Varying a minibinder against a UspA domain protein

The target is a UspA domain-containing protein from Gammaproteobacteria: MFKTILIPVDLEEPAFAQPAIAVALRELDPNGGTLHLMTVMPGFASPLVASFFDPATVKKAHQAVDKHLVDFAAQQLPANVPHSLSVHQGHPAERIIKQAAAINADMIIMSAHHRSRLDSALLGSNSARVVERAQCSVMILRGDALKAT

The starting design is a 68-residue minibinder: SALDRIIEIAREIAEKYKDYTGPILVDILVDGIRIKAVSVEKAGKKEYIRIVLEDENGLELDLYTPVR

A model of the two together, with the target as the first chain:
Amino acid sequence: MFKTILIPVDLEEPAFAQPAIAVALRELDPNGGTLHLMTVMPGFASPLVASFFDPATVKKAHQAVDKHLVDFAAQQLPANVPHSLSVHQGHPAERIIKQAAAINADMIIMSAHHRSRLDSALLGSNSARVVERAQCSVMILRGDALKAT
Amino acid sequence: SALDRIIEIAREIAEKYKDYTGPILVDILVDGIRIKAVSVEKAGKKEYIRIVLEDENGLELDLYTPVR
Repeated sequence: MFKTILIPVDLEEPAFAQPAIAVALRELDPNGGTLHLMTVMPGFASPLVASFFDPATVKKAHQAVDKHLVDFAAQQLPANVPHSLSVHQGHPAERIIKQAAAINADMIIMSAHHRSRLDSALLGSNSARVVERAQCSVMILRGDALKAT
Repeated sequence: SALDRIIEIAREIAEKYKDYTGPILVDILVDGIRIKAVSVEKAGKKEYIRIVLEDENGLELDLYTPVR
């Protein structure tokens, strides 16, 4: 059983988080286990690029993502599941690795996203980098979890 | 949990075949989850065990765990 499971969520494609949450709920320690859902804000991966936006606009974008993640967790998680949430800005793999260390995560659960699409390589290259650098177990959900059954 | 037992089995397989440099193909069912392969992989000085799984719903998973 795992005490702390980290799940990075792509709020632009939230359906990919559902299989990861399902696995986490099966493996979470019923005695004090907690989920941590995180997201990394799109379009702000570079501090240089981010500096071209006024601070009020960046703050509003962050607040909107905060609300979206809160609503997602309320919709997807059972009421009795201990969890925490965070929104990050920067490079997804680097933020995932840093957060896993900060919370002493026992496992990171990620989706391979889209194996047949080349334009979504951020999650593919991000998962490879996370596997190489994380200090805990990393589970990669392969294939198209959205396939009709 | 099934994943706890799977990690233990995979560590035993990796230790038994530590001199082998490829995926170790297996067919082991653990609480509805099938272990299909185990391999030890390196990234610089770090080693991890890659475990190829299929869960009870047919979902394909790759589990990567530190060697110890």

The site centers on a target strand running from S137 to L141, which the binder's fourth strand joins through backbone hydrogen bonds. The binder's first helix lies by the target's M1, F2 and E27, while its second and third strands approach the target helix carrying V131 and E132. All structures and outcomes here are computed predictions, untested by experiment. Each mutant is built on the baseline, the best design so far, and compared with it.

Y48, on the binder's third strand, rests against target V131. Does predicted binding rise after Y48V? Yes, it rises sharply, and this mutant becomes the baseline. The valine only grazes V131, and binder L59 shifts from target L141 to A145. Since less contact here goes with a better result, the bulky tyrosine may be keeping the binder from seating well.

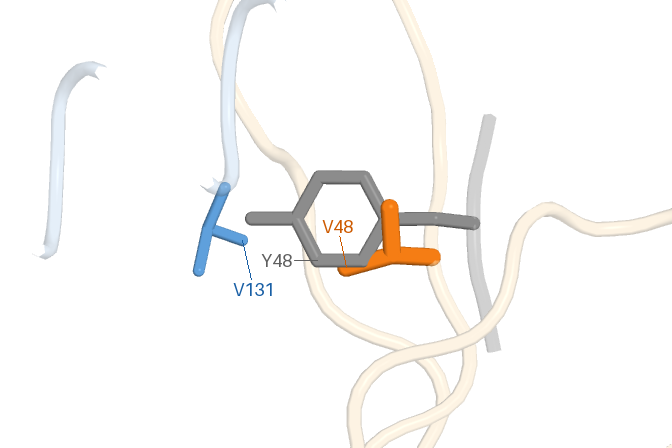
Y48V beside target V131, with the old side chain in gray, the new one in orange and the target in blue. Here and below, any dashes link polar atoms that lie close in one sampled model; a bond that most other predictions lack is treated as absent in the text.

Binder N57 sits in a loop with no lasting target contact. Is modelled binding lower or higher after N57M? Neither: it is essentially the same, so N57 stays. The methionine finds no partner either, and a greasy side chain probably offers little without a surface to bury itself against.

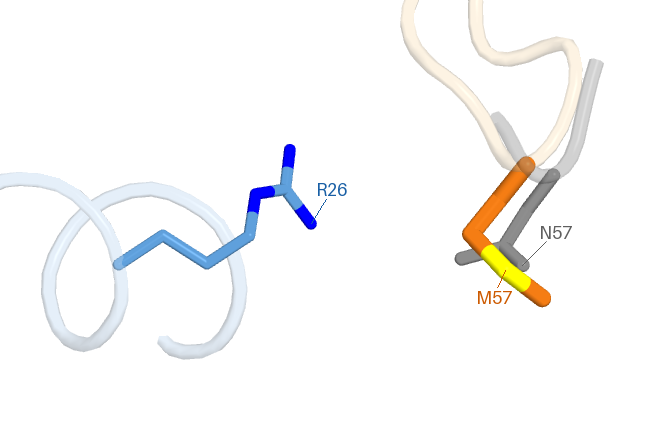
N57M, shown with target R26.

G58, on the binder's fourth strand, also has no regular contact with the target. How does G58L look for binding? Very poor: predicted binding deteriorates badly, and the glycine is kept. The mutant cannot be placed reliably on the target, so there are no new contacts to read. Glycine allows backbone angles and tight spaces that leucine does not, and the binder's own fold may need that here.

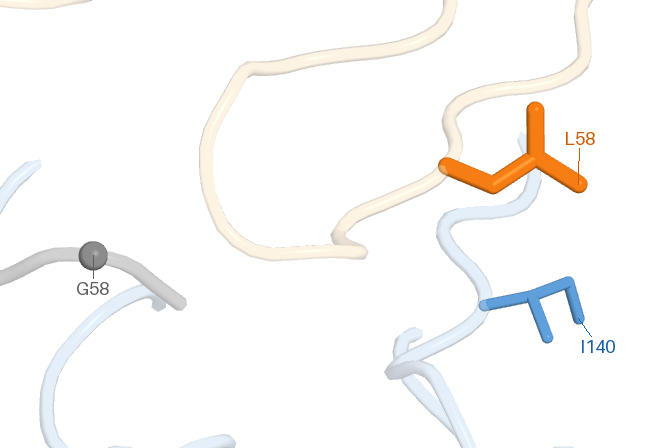
G58L laid onto the baseline's pose, with target I140.

L3, in the binder's first helix, nestles against target F2, E27 and M139, while binder V48 brushes target V131. Does L3N+V48I affect binding? It seems to: computed binding weakens, and neither mutation is kept. N3 still meets F2 and E27 and hydrogen bonds to the latter, but loses M139; I48 touches as lightly as valine. A polar residue in a largely oily spot is the likelier cause, though the two mutations are not separated.

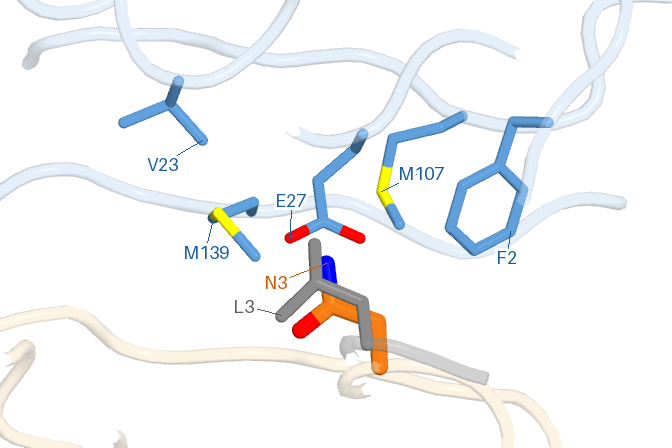
L3N among target F2, V23, E27, M107 and M139.

T65, on the binder's fourth strand, hydrogen bonds to target S137. If the binder carried T65V, would it bind more strongly? No, binding is predicted to stay about the same, and T65 remains. Valine has threonine's shape without its hydroxyl and only skims S137, which suggests that this hydrogen bond adds little.

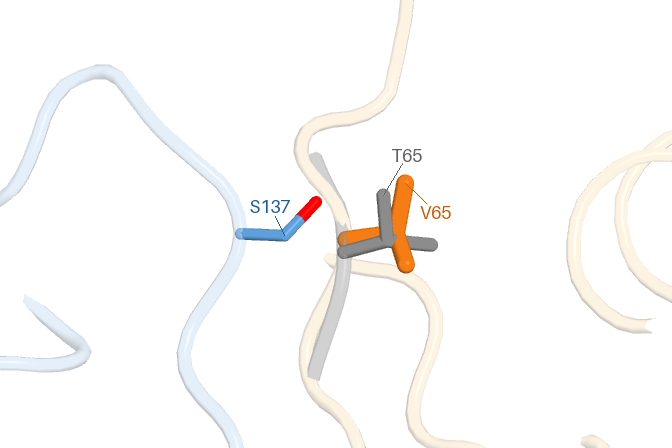
T65V next to target S137.

Back at binder L3 and its target neighbors F2, E27 and M139, how would L3R fare against the baseline? Far worse, by the prediction, so the leucine stays. No dependable bound arrangement emerges. A long, charged arginine probably fits poorly against phenylalanine and methionine, a reading that agrees with the asparagine mutant and points to a need for hydrophobic packing here.

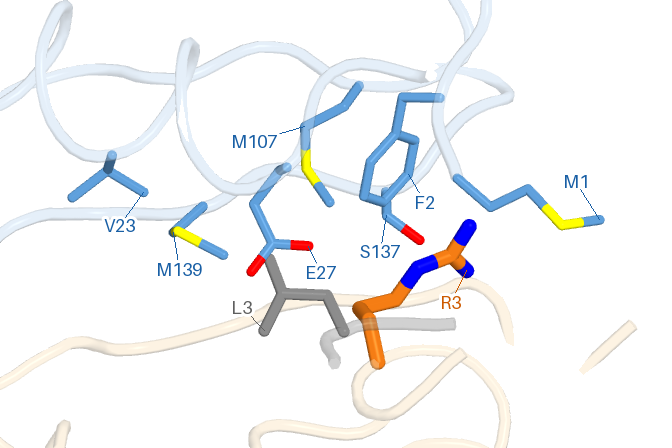
L3R with target residues including F2, V23, E27 and M139.

Binder E56, in a loop, grazes target R26, and D62, on the fourth strand, pairs its backbone with target I140. Does modelled binding rise after E56Q+D62Y? No, it stays flat, and the baseline stands. Q56 lets go of R26. Y62 keeps the backbone bond, lies against target S120 and R142, and hydrogen bonds to S120. Binder Y64 gains target L123, but binder L59 and E60 lose packing on the target, so gains and losses may cancel.

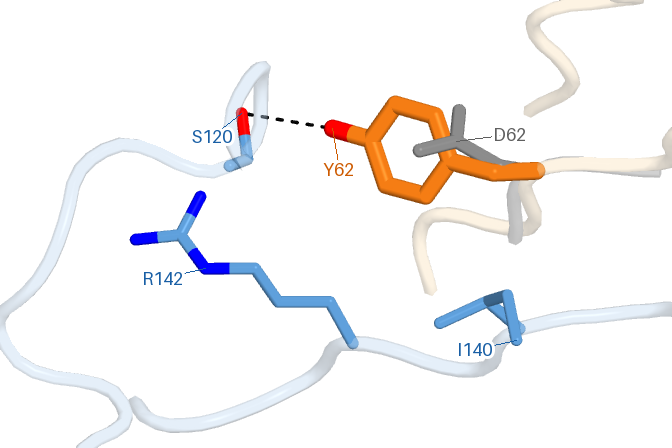
D62Y with target S120, I140 and R142.

A2, in the binder's first helix, just reaches target E27. Y64, on its fourth strand, lies against target V131 and I140 and pairs its backbone with V138. Is predicted binding lower or higher after A2K+Y64M? Much lower, and both mutations are dropped. K2 touches as little as alanine. M64 keeps the backbone bond and meets V131 and V138 but loses I140, while binder V48 settles closer to V131. Losing the broad aromatic ring is a plausible cause, although the lysine could contribute.

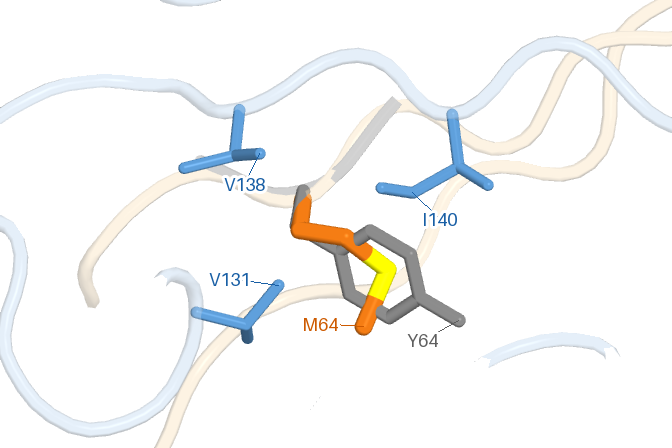
Y64M with target V131, V138 and I140.

How does A2T look, changing only that binder alanine at the edge of target E27? Unremarkable, with computed binding unchanged, so A2 is retained. Threonine makes the same glancing contact, and the salt bridge from binder D55 to target R26 disappears at no evident cost. Position 2 appears to have room for a slightly larger side chain without profiting from it.

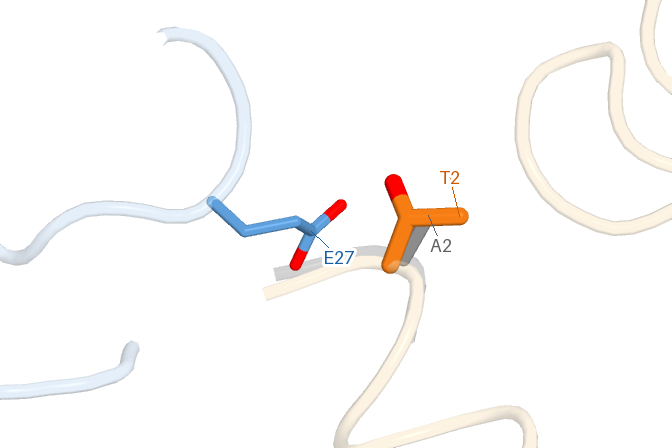
A2T beside target E27.

Binder D62 holds target I140 through its backbone. Does D62M affect binding? It doesn't appear to in the prediction, and the baseline is unchanged. Methionine keeps the backbone bond, while salt bridges from binder D55 to target R26 and binder E60 to target R142 vanish. So does a close approach between the like charges of binder R50 and R142, perhaps compensating. The backbone seems to matter more than the side chain at 62.

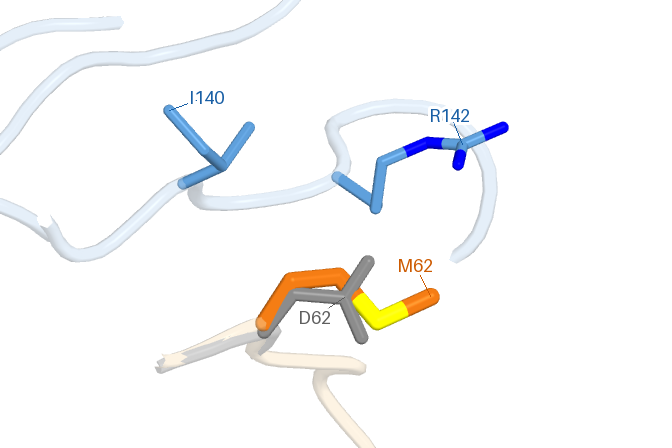
D62M with target I140 and R142.

S1, at the binder's tip, touches target M1 and hydrogen bonds to E27; L63, on the fourth strand, sits against target M107 and M139. With S1H+L63I, would binding get stronger? Yes, it is predicted to, and the pair enters the baseline. H1 keeps only M1 and I63 only M139, but binder L59 now meets target G143, and binder E60 forms a backbone bond with it. Isoleucine branches close to the backbone and favors strands, so it may improve the pairing, though this mutant alone cannot assign the credit.

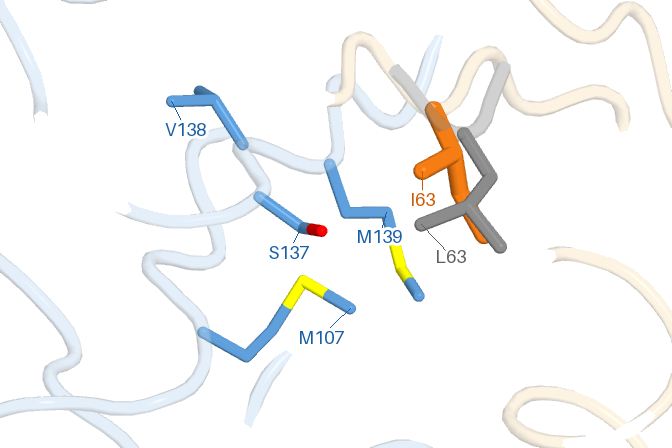
L63I with target M107, S137, V138 and M139.

D4, in the binder's first helix, touches target M1 and F2 and hydrogen bonds to the M1 backbone, while binder I63 rests on target M139. How would D4E+I63L fare against the baseline? It is expected to bind worse, and is set aside. E4 keeps the aspartate's contacts. L63 regains target M107, yet binder L59 and E60 lose their hold on target G143. That reversal casts suspicion on the leucine without clearing the glutamate.

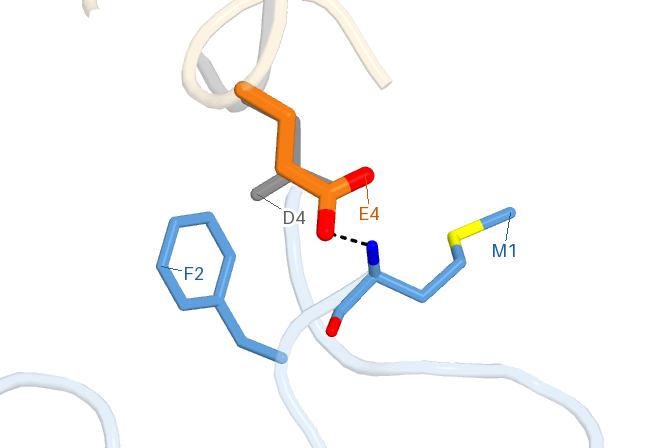
D4E with target M1 and F2.

Binder D4 engages target M1 and F2, and in this baseline binder D62 has a salt bridge to target R142 alongside its backbone bond to I140. Does predicted binding rise after D4P+D62F? No, it falls, so both aspartates stay. P4 touches only F2. F62 keeps the backbone bond and leans on R142 without the salt bridge. Binder A2 gains a backbone bond to target E27, while binder E60 loses its bond to target G143. Position 62 has tolerated other large side chains, so rigid proline may be the problem, but neither mutation is tested alone.

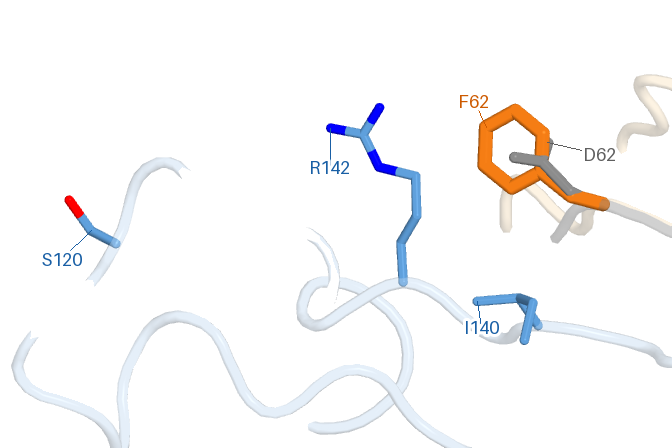
D62F with target S120, I140 and R142.

Binder H1 lies against target M1. Is modelled binding lower or higher after H1S restores the serine? Neither, so the histidine carries on. Serine keeps M1 and recovers its hydrogen bond to target E27, while binder D4 slips off target F2. Because removing histidine costs essentially nothing, the earlier gain from S1H+L63I most likely belongs to the isoleucine.

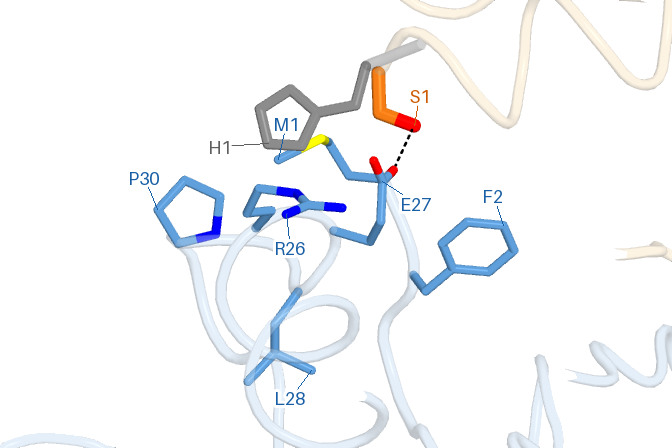
H1S with target residues including M1, F2 and E27.

L61, on the binder's fourth strand, covers target M139 and L141. How does L61M look for binding? Promising: predicted binding improves, and M61 joins the baseline. Methionine touches the same residues, and binder A2 gains a backbone hydrogen bond to target E27. The local contacts don't explain the gain, though a flexible, unbranched side chain may mold better to this hydrophobic patch.

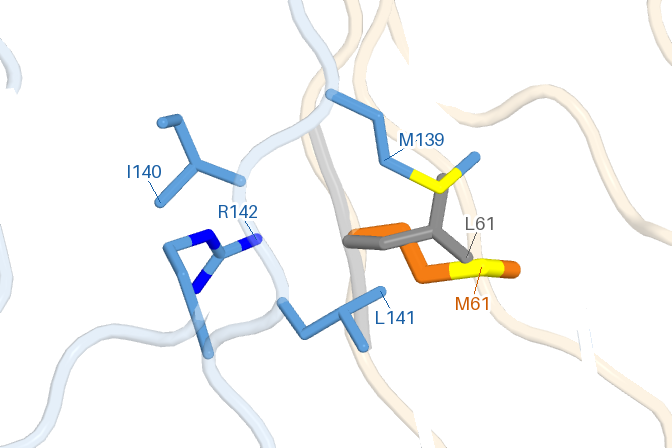
L61M with target M139, I140, L141 and R142.

Binder H1 touches target M1, whereas binder D31 sits in a loop with no persistent target contact. Does H1M+D31E affect binding? Apparently not: computed binding holds level, and neither is adopted. The binder's new methionine reaches target E27 as well as target M1, and E31 remains uninvolved. Chain ends tend to be mobile, which may be why extra contact there earns so little.

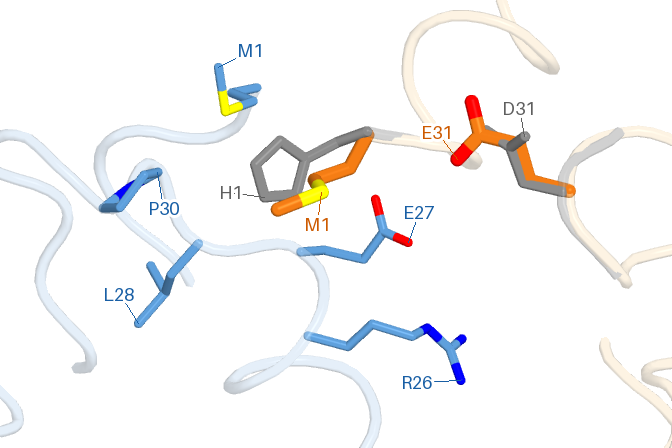
H1M+D31E, shown with target residues including M1 and E27.

Binder V48 makes only faint contact with target V131. If V48Y brought the tyrosine back, would binding get stronger? No, it is predicted to weaken, and valine stays. Tyrosine presses on V131, but binder A43 loses that residue, and binder K46 loses its hydrogen bonds to the backbone of target E132 and A134. The large ring seems to make its own contact at its neighbors' expense.

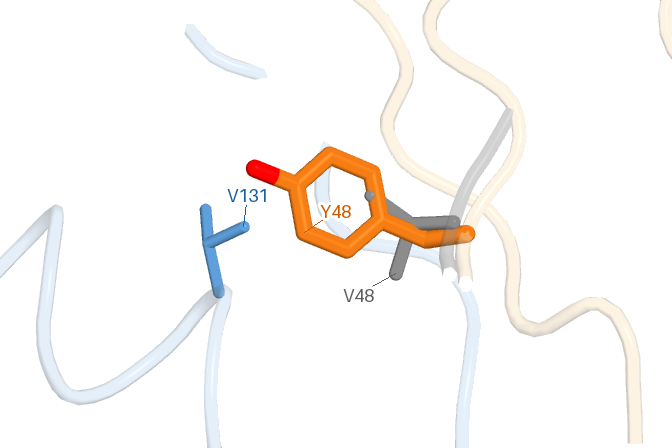
V48Y beside target V131.

I7, in the binder's first helix, lightly touches target F2, M107 and S137, and binder I63 sits on target M139. Were the binder to carry I7R+I63L, how would it fare? Likely worse than the baseline in modelled binding, so both isoleucines remain. R7 lies against F2 and hydrogen bonds to S137, and L63 adds M107. However, binder A2 loses its bond to target E27, and binder L59 leaves target G143. Both mutants that restore L63 do worse, consistent with a preference for isoleucine, though arginine may carry its own cost.

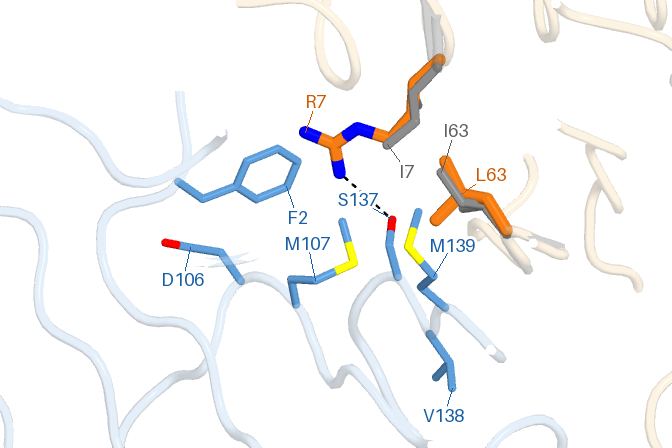
I7R+I63L with target residues including F2, M107, S137 and M139.

Binder D4 hydrogen bonds to the backbone of target M1 and rests against M1 and F2. Does predicted binding rise after D4Y? No, it stays flat, and D4 is kept. Tyrosine retains only the packing against M1. The hydrogen bond therefore looks replaceable, and its loss alone is unlikely to explain the earlier proline mutant.

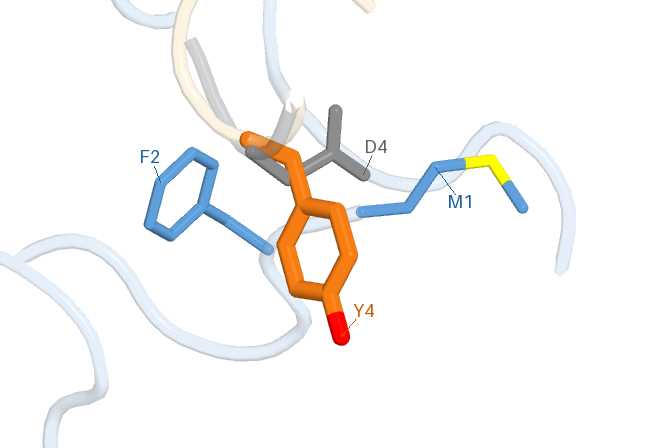
D4Y with target M1 and F2.

The best design overall carries S1H+Y48V+L61M+L63I, has a confidently modelled interface and is predicted to bind far better than the start: HALDRIIEIAREIAEKYKDYTGPILVDILVDGIRIKAVSVEKAGKKEVIRIVLEDENGLEMDIYTPVR

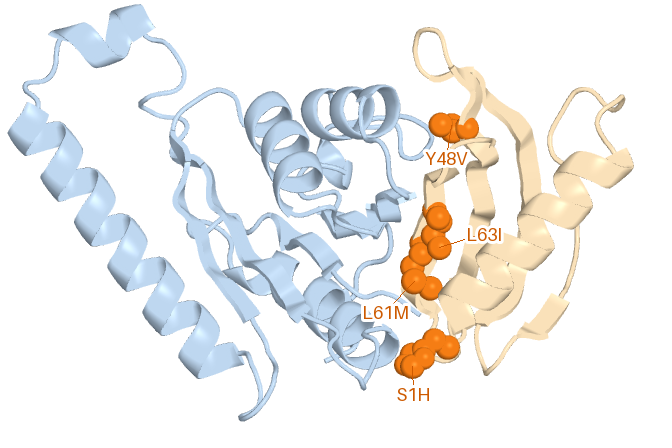
The final complex, with the target in pale blue, the binder in pale orange and side chains that differ from the start as orange spheres.

For this target, the predictions favor a binder strand whose backbone, at positions 60, 62 and 64, pairs with target V138, I140, R142 and G143. Hydrophobic side chains support that pairing: methionine at binder position 61 over target M139 and L141, isoleucine rather than leucine at 63 against M139, and probably an aromatic ring at 64 against L123, V131 and I140. Away from the strand, they favor leucine at binder position 3 against target F2 and M139, and a compact valine at 48, which appears to let binder A43 and K46 reach the target. Glycine at binder position 58 is worth keeping despite its lack of contacts.

In the binder, the predictions argue against tyrosine at 48, a bulky residue at 58, and a charged or probably any polar residue at 3. Proline at 4 and arginine at 7 are suspect, though each appears only in a double mutant. Positions 1, 2, 4, 31, 56, 57, 62 and 65 each accept at least one substitution with little predicted effect, even where contacts come or go, so an added contact is not in itself a reason to expect tighter binding.